Biochemist: Which surface does this nanobody cover? Its target is an MSP domain-containing protein from Ascarididae.

The target sequence: MPAAGGVSTHTLSNPSGVRLAFKVKSTNNNEYRLRPVYGFVEATGNSPLEITRSAGPPKNDKLVIQFKEAAADASDAAPLFKEGALLGELTLPLNAA

The starting nanobody: QVQLVESGGGLVQAGGSLRLSCAASGSTNSLGPQGWYRQAPGKQRELVAAILSERYPEYADSVKGRFTISRDNAKNTVYLQMNSLKPGDTAVYYCNLERFSLDGGGGYWGQGTQVTVSS

Predicted structure:
């Protein structure tokens, strides 16, 4: 991500045979906006993730994506992340120069 | 980095059994499904079985009822119990770990272990 700010589009991949719910967060909510924050990714499927950074000094931040199992009929991901164990978590660098 | 260490292959007569093991080591945060693919000479590599966590096994139709995948979380090891083996099960069996990923991610593969089923 450039330090002057900008928008980048990414693809979240689910290699498993299980439908997943996800939650996305950053270690710097002042400079990063994530869309969507909650969502679903189908078995063996992909989901877009848009990251927008406000202009600011170069920093080394992290993106965190949490996963849970999702029932086929689940329509809202947010309540799933209020309790219970995560199935997994992905942490990635968010670097701006 | 993740390393996958396979064991348990070999030669067995039709109707016999083998148990494959795959131990994962190294950085394992963001783990996805782990399991086994196989490839016979002149054929495409095909999924045999995979398990996500301890709860979500998946099997190829050709092995359902004969093979059982399981996971030992304490050892970070996945097992494939292969029963009622047939000559058609002869192949190199590869352990695989696929990560949940953003913008594509590496899967990890073992070196392969030969399973040969004699008629």
């Amino acid at each position: 991500m450039p330090a002057a700010g900008g928008v980048s589009t990414h693809t979240l991949s689910n290699p498993s045979g299980v439908r997943l719910a996800f939650k996305v967060k950053s270690t710097n909510n002042n400079e990063y906006r994530l869309r969507p924050v909650y969502g679903f990714v189908e078995a063996t499927g992909n989901s877009p993730l848009e990251i927008t950074r406000s202009a600011g000094p170069p920093k080394n931040d992290k993106l965190v994506i949490q996963f849970k199992e999702a029932a086929a009929d689940a329509s809202d991901a947010a309540p799933l992340f209020k309790e219970g164990a995560l199935l997994g978590e992905l942490t990635l660098p968010l670097n701006a120069a | 980095q993740v390393q996958l260490v396979e064991s348990g292959g070999g030669l067995v007569q039709a109707g016999g059994s083998l148990r494959l093991s795959c131990a994962a080591s190294g950085s394992t945060n963001s783990l996805g499904p782990q399991g086994w693919y196989r490839q016979a000479p002149g054929k495409q590599r095909e999924l045999v079985a995979a398990i996500l966590s301890e709860r979500y096994p998946e099997y190829a139709d050709s092995v359902k009822g004969r093979f059982t995948i399981s996971r030992d979380n304490a050892k970070n090891t996945v097992y494939l119990q292969m029963n009622s083996l047939k000559p058609g099960d002869t192949a190199v069996y590869y352990c695989n770990l696929e990560r949940f990923s953003l913008d594509g991610g590496g899967g990890y593969w073992g070196q392969g272990t030969q399973v040969t089923v004699s008629s």

Structural biologist: It covers the target's strand and loop from His10 to Val18, neighbouring hydrophobic residues such as Phe67, Leu90 and Leu92, and the acidic Glu69. Numbering is sequential along each chain, not by an antibody scheme. All structures and binding changes here are computed, not measured.

Biochemist: Binder Tyr56 touches target Val18 and hydrogen-bonds to Glu69, while binder Phe100 rests on target Pro15, Leu20 and Phe67. Is binding worse or better with Y56K and F100M?

Structural biologist: Neither; it is predicted to be about the same, so we keep the starting design. The pose shifts, and Lys56 has no lasting contact, while Met100 adds target Leu12, Ser13 and Asn14. Gains and losses may cancel.

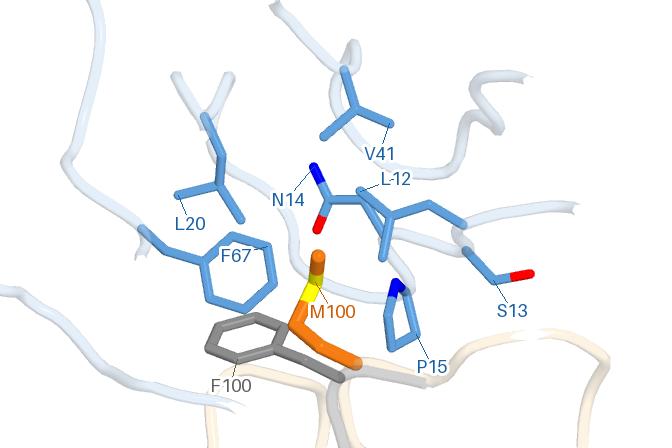
F100M near target Pro15, Leu20 and Phe67, with the old side chain gray, the new one orange and target residues blue. Only one of the repeated predictions is pictured each time, with dashes for its possible hydrogen bonds; the text follows the consensus of the predictions, so the two can differ.

Biochemist: Besides Phe100, the binder's CDR3 has Arg99, grazing target Pro15, and Asp103, hydrogen-bonded to target His10 and the Thr11 backbone. Do R99M, F100L and D103E undermine what the running best does well?

Structural biologist: Yes, predicted binding is worse, and no reliable pose emerges. Glutamate may be too long for the aspartate's hydrogen bonds, but the three swaps can't be separated.

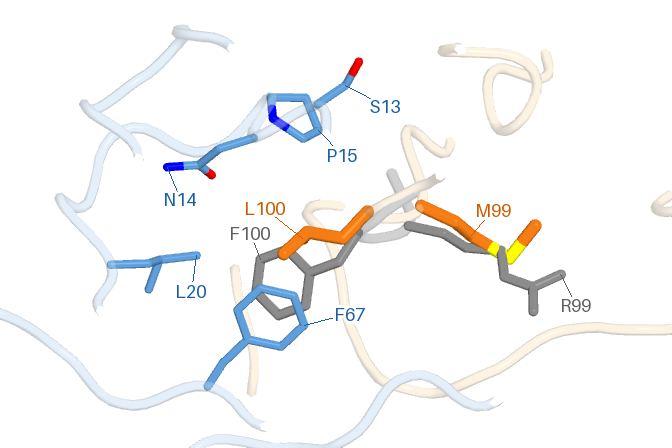
F100L and R99M near target Pro15, Leu20 and Phe67.

Biochemist: Binder Ser101 pairs backbone to backbone with target Ser13. Could S101G give a tighter hold?

Structural biologist: Yes, a tighter predicted hold, making this the running best. Glycine keeps that bond, which needs no side chain. Binder Leu31 gains target Phe67 and Gly88, and Phe100 gains target Ser16, though Ser30 leaves target Leu90. Glycine's flexibility probably lets the loops settle differently.

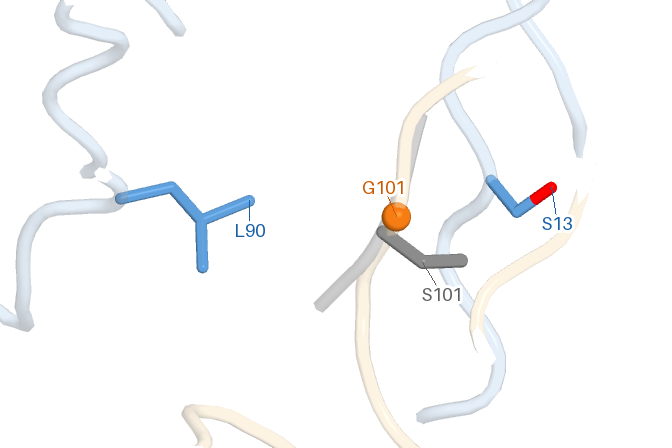
S101G near target Ser13 and Leu90.

Biochemist: Binder Ser53 grazes target Leu87, Tyr56 still meets Val18 and Glu69, and Phe100 covers Pro15, Ser16, Leu20, Phe67 and Leu90. So if I introduce S53N, Y56H and F100I, does binding go down?

Structural biologist: No, it goes up in the model, and all three carry forward. Asn53 lies against target Leu87 and adds a hydrogen bond to Glu69, His56 preserves tyrosine's contacts, and Ile100 retains target Pro15, Leu20 and Phe67. An extra donor for the carboxylate may help, though no swap is isolated.

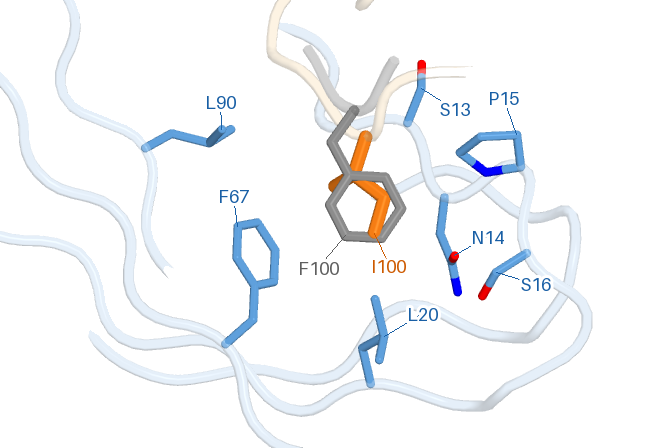
F100I near target Pro15, Leu20 and Phe67.

Biochemist: Binder Leu31 sits on target Phe67, Gly88 and Leu90, and Leu52 on target Ser16, Val18 and Leu87. Is binding worse or better with L31P and L52H?

Structural biologist: Far worse, by prediction, with no dependable pose. Proline may distort CDR1, and histidine may be too polar for a largely greasy patch.

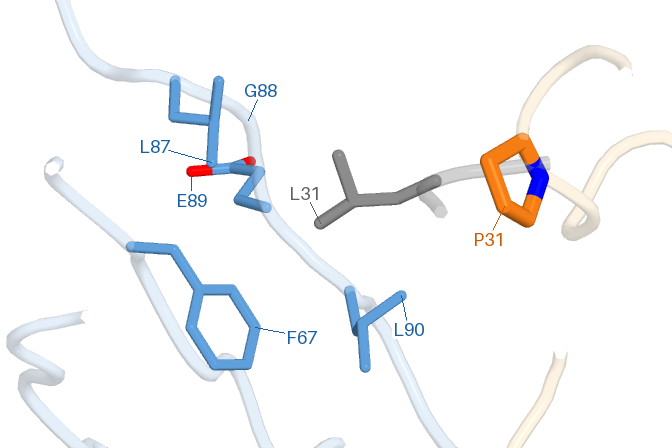
L31P laid onto the earlier pose, near target Phe67, Gly88 and Leu90.

Biochemist: Take those same leucines, plus binder Asp103 on target His10 and Thr11. Do L31I, L52I and D103I undermine the running best?

Structural biologist: Yes, severely in the model, which cannot place the binder with confidence. Isoleucine lacks aspartate's hydrogen-bonding side chain, and its branching near the backbone may fit the leucine sites poorly.

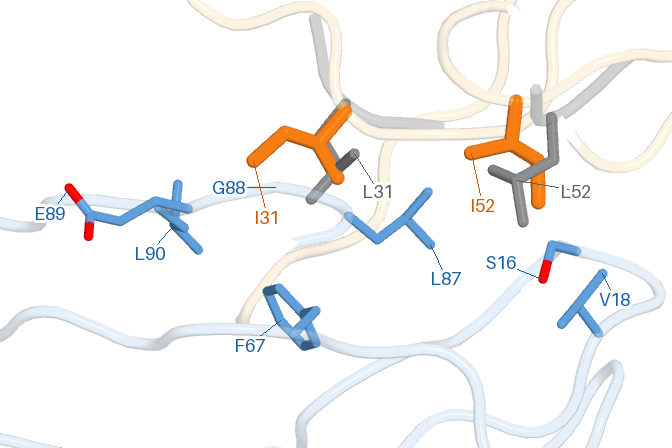
L31I and L52I near target Val18, Phe67 and Leu87.

Biochemist: With binder Leu31 against target Phe67, Gly88 and Leu90, and His56 against target Val18 and Glu69, could L31F and H56Q tighten the hold?

Structural biologist: No, the predicted hold is far looser. Phe31 only brushes target Glu89 and Leu90, Gln56 makes no stable contact, and Leu52 loses target Ser16. The phenyl ring may be too bulky, and the lost Glu69 bond may add to the cost.

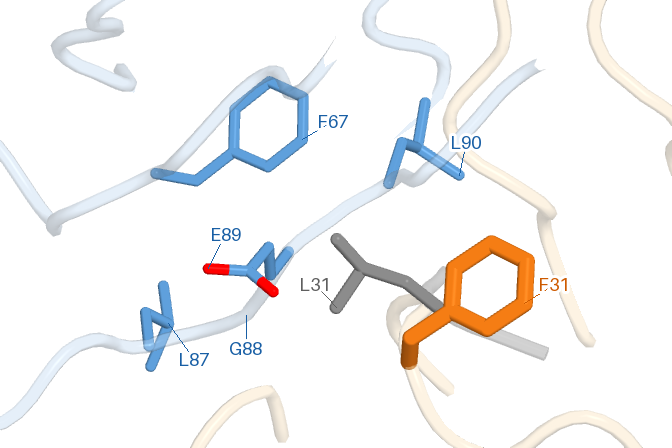
L31F near target Phe67, Glu89 and Leu90.

Biochemist: Binder Asn29 skims target Glu89 and Thr91, Asn53 bonds to target Glu69, and Leu102 nestles among target His10, Leu12, Leu49 and Leu92. If I introduce N29L, N53H and L102S, does binding go down?

Structural biologist: Yes, predicted binding drops sharply, and the pose is uncertain. A small polar serine in leucine's hydrophobic pocket is a plausible cause.

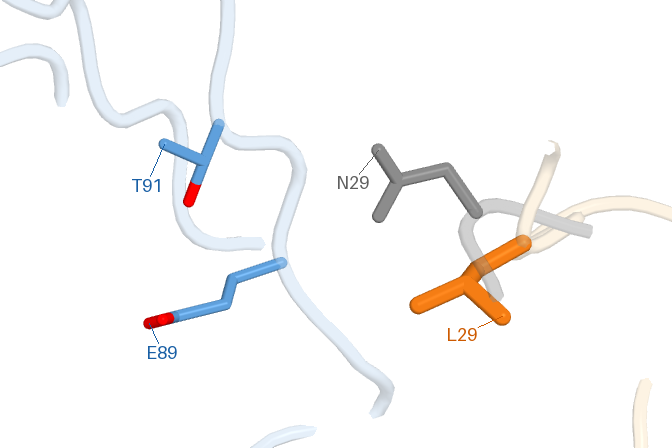
N29L laid onto the earlier pose, near target Glu89 and Thr91.

Biochemist: Binder Arg55 forms a salt bridge with target Glu69, Leu102 fills that pocket, and Gly104 grazes target Thr11 and Ser13. Is binding worse or better with R55N, L102N and G104L?

Structural biologist: Far worse in the prediction, with no trustworthy pose. Asparagine supplies neither arginine's charge nor leucine's greasy surface, and either loss could matter.

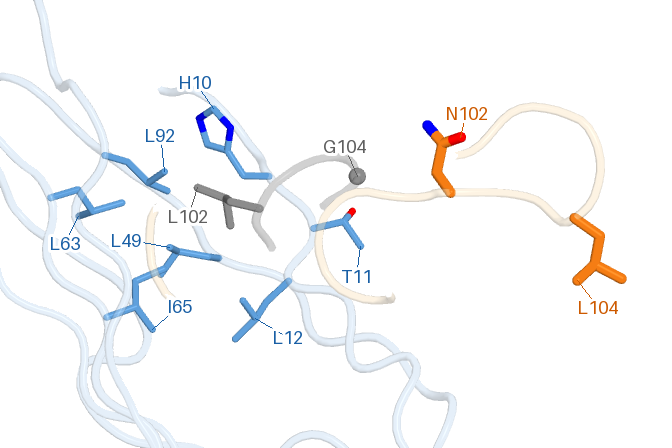
L102N and G104L laid onto the earlier pose, near target His10, Leu12 and Leu92.

Biochemist: Binder Asn53 meets target Glu69 and Leu87, Ile100 covers target Pro15, Leu20 and Phe67, and Leu102 occupies its pocket. Do N53F, I100L and L102G undermine that?

Structural biologist: Yes, computed binding is far weaker, and no clear placement emerges. Removing both a hydrogen-bond donor and the pocket's side chain probably costs too much.

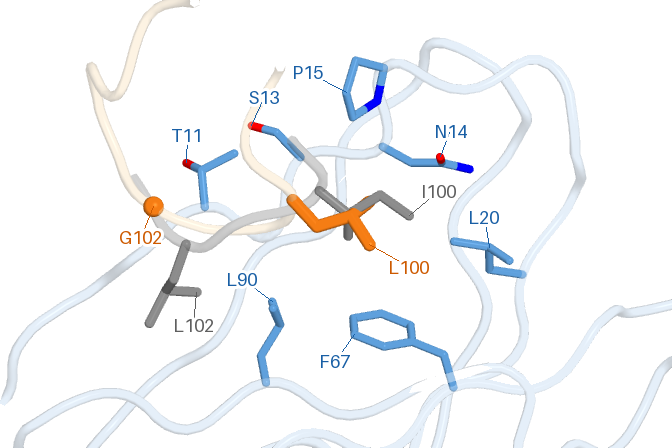
I100L and L102G with target Thr11, Pro15, Leu20 and Phe67.

Biochemist: Binder Arg55 bridges to target Glu69, Arg99 brushes target Pro15, and Leu102 reaches target Leu49 in the pocket. Could R55T, R99S and L102I give a tighter hold?

Structural biologist: No, a much looser one is predicted. Thr55 only skims target Leu87, and both the salt bridge and Asn53's bond to Glu69 disappear. Ser99 still brushes target Pro15, while Ile102 trades target Leu49 for Ile65. Stripping Glu69 of two partners may explain much of it.

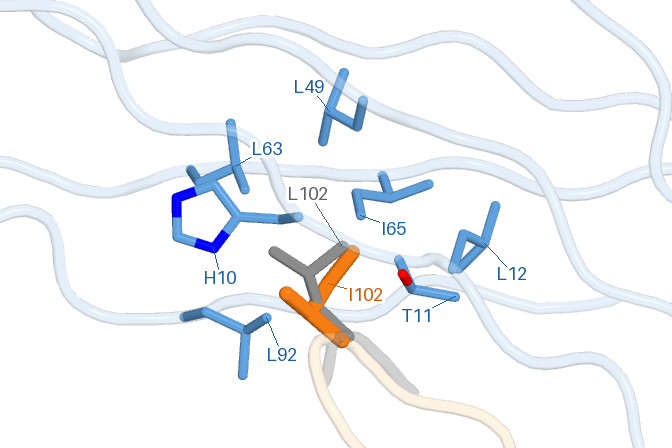
L102I among target His10, Leu12, Leu49, Ile65 and Leu92.

Biochemist: Binder Pro33 lies on target Pro15 and Ser16, and Asp103 bonds to target His10 and Thr11. So with P33I and D103S, does binding go down?

Structural biologist: Yes, it drops in the model. Ile33 keeps proline's contacts, but Ser103 has no steady partner, and Asn53's bond moves from target Glu69 to the Leu87 backbone. Losing aspartate's bonds seems the likelier cause.

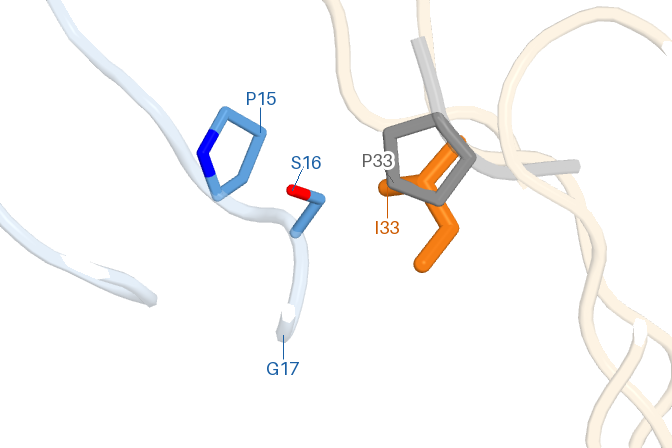
P33I near target Pro15, Ser16 and Gly17.

Biochemist: Binder Gly32 and Gln34 make no lasting contact, and Gly104 just reaches target Thr11 and Ser13. Is binding worse or better with G32N, Q34M and G104P?

Structural biologist: Better, by prediction, and this becomes the running best. Pro104 rests on target Ser13, while Asn32 and Met34 stay off the interface. Binder Ser30 bonds to target Leu87's backbone, Leu31 also gains Leu87, and Leu102 adds target Ile65, though Pro33 loses target Pro15. Proline may stiffen CDR3 usefully, but the CDR1 swaps could contribute indirectly.

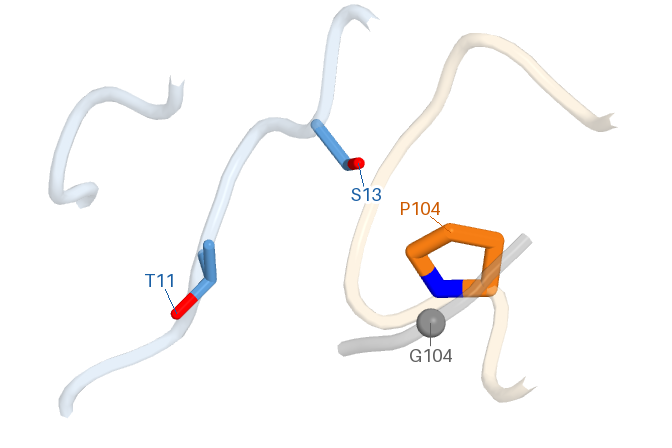
G104P near target Thr11 and Ser13.

Biochemist: Binder Leu102 now touches target His10, Leu12, Leu49, Ile65 and Leu92. Does L102T undermine the running best?

Structural biologist: Yes, predicted binding falls steeply. Thr102 keeps only target Leu12, and neighbouring Asp103 loses target His10 and its backbone pairing with Thr11. This step isolates the position: leucine apparently both fills the pocket and holds its neighbour in place.

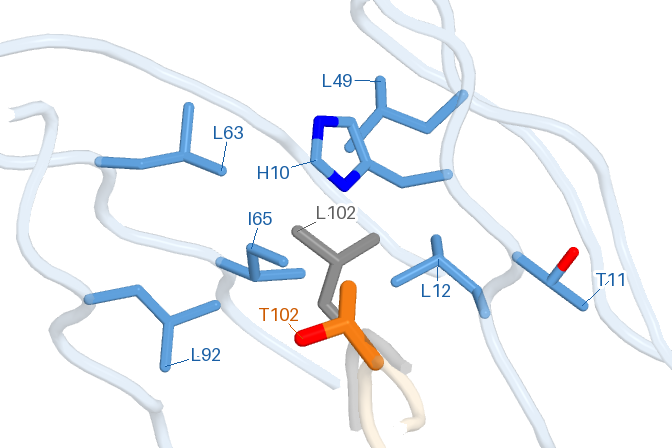
L102T among target His10, Leu12, Leu49, Ile65 and Leu92.

Biochemist: Binder Pro33 touches target Ser16, Leu52 meets target Ser16 and Val18, and Pro104 rests on target Ser13. Could P33E, L52Y and P104F tighten the hold?

Structural biologist: No, the modelled hold is far looser, without a credible pose. All three side chains grow, so crowding is possible.

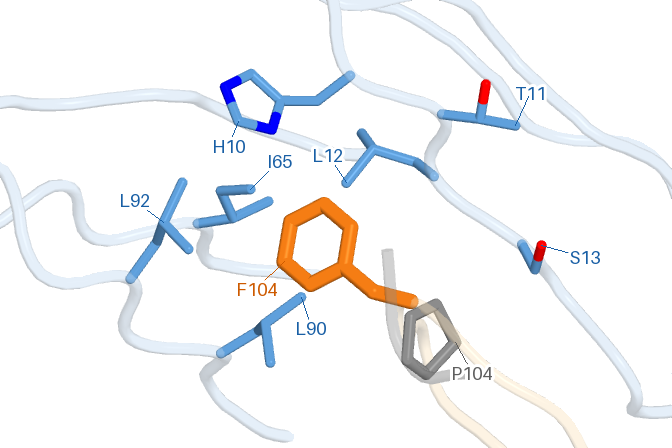
P104F near target Thr11, Ser13 and Leu90.

Biochemist: Binder Thr28 and Asn29 have no steady target partners at this step. If I introduce T28I and N29S, does binding go down?

Structural biologist: No, predicted binding goes up, and both swaps are kept. Neither new residue engages the target consistently, so the contacts don't explain the gain.

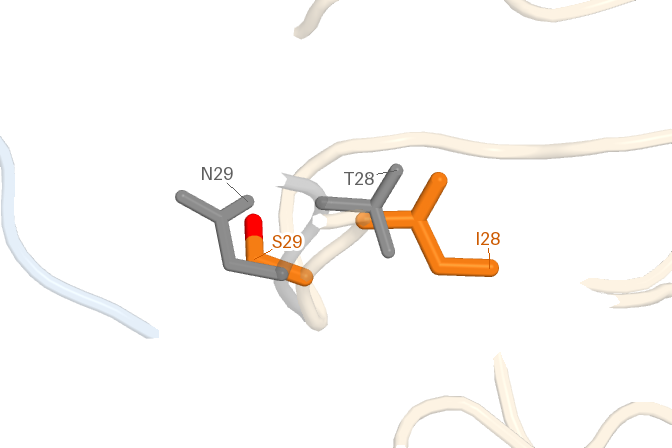
T28I and N29S, with no target residue close enough to draw.

Biochemist: Binder His56 meets target Val18 and Glu69, Glu98 lies on target Pro15, and Asp103 bonds to target His10 and Thr11. Is binding worse or better with H56N, E98Q and D103P?

Structural biologist: Far worse, the model says. Asn56 keeps only target Val18, Gln98 stays on Pro15, and Pro103 merely grazes Thr11 and Ser13. Binder Ser30 and Leu52 also lose target Leu87, and Leu102 loses target Leu49. Proline has no carboxylate or backbone NH, which probably disrupts the strand pairing, and the lost Glu69 bond may contribute.

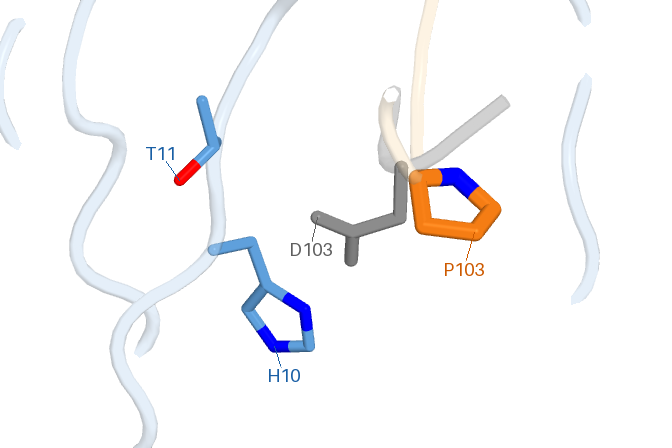
D103P near target His10 and Thr11.

Biochemist: Binder Leu31 spans target Phe67 and Leu87 through Leu90, Arg55 pairs with target Glu69, and Arg99 skims target Ser13 and Pro15. Do L31N, R55K and R99G undermine the running best?

Structural biologist: Yes, predicted binding is far weaker, with no settled pose. Lysine preserves the charge, so losing leucine's hydrophobic contacts is my first suspect, though a shorter basic side chain or a floppier CDR3 could matter.

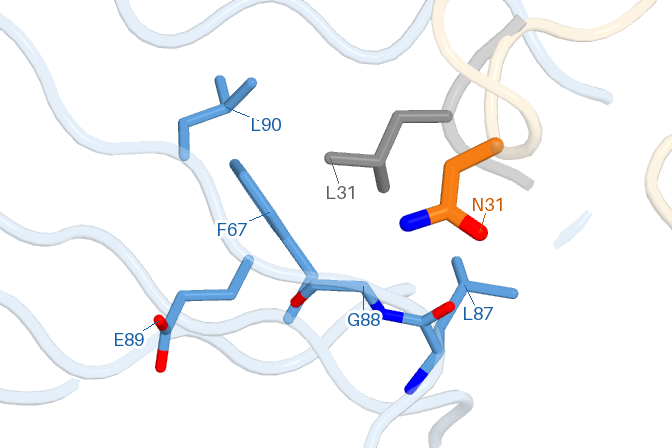
L31N laid onto the earlier pose, near target Phe67, Leu87 and Leu90.

Biochemist: Which design is best overall?

Structural biologist: The one carrying T28I, N29S, G32N, Q34M, S53N, Y56H, F100I, S101G and G104P. It is predicted to bind far better than the start, with a confidently modelled interface.

Its sequence: QVQLVESGGGLVQAGGSLRLSCAASGSISSLNPMGWYRQAPGKQRELVAAILNERHPEYADSVKGRFTISRDNAKNTVYLQMNSLKPGDTAVYYCNLERIGLDPGGGYWGQGTQVTVSS

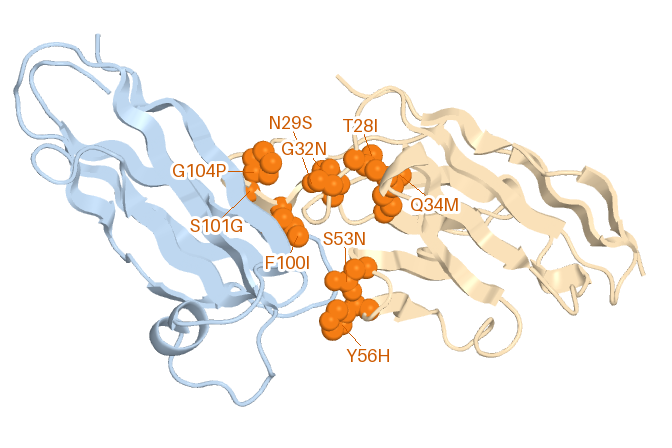
The final complex, with the target pale blue, the binder pale orange and side chains that differ from the start as orange spheres.

Biochemist: So what does this target want from a binder?

Structural biologist: The predictions favor a CDR3 lying along the target's strand, with Gly101 and Asp103 pairing with the backbone of target Ser13 and Thr11, the aspartate also bonding to His10, and Pro104 alongside. Binder Leu102 fills the pocket formed by target His10, Leu12, Leu49, Ile65 and Leu92.

They also favor medium-sized hydrophobic side chains at binder positions 31, 52 and 100, covering target Val18, Leu20, Phe67, Leu87 and Leu90. Around target Glu69, they favor hydrogen-bond donors and a positive charge, supplied by Asn53, His56 and Arg55.

They argue against a small or polar residue at 102 and, less directly, against replacing Leu31, Leu52, Arg55 or Asp103. Only Gly101 and Leu102 are backed by single swaps; the other preferences are inferred from combinations.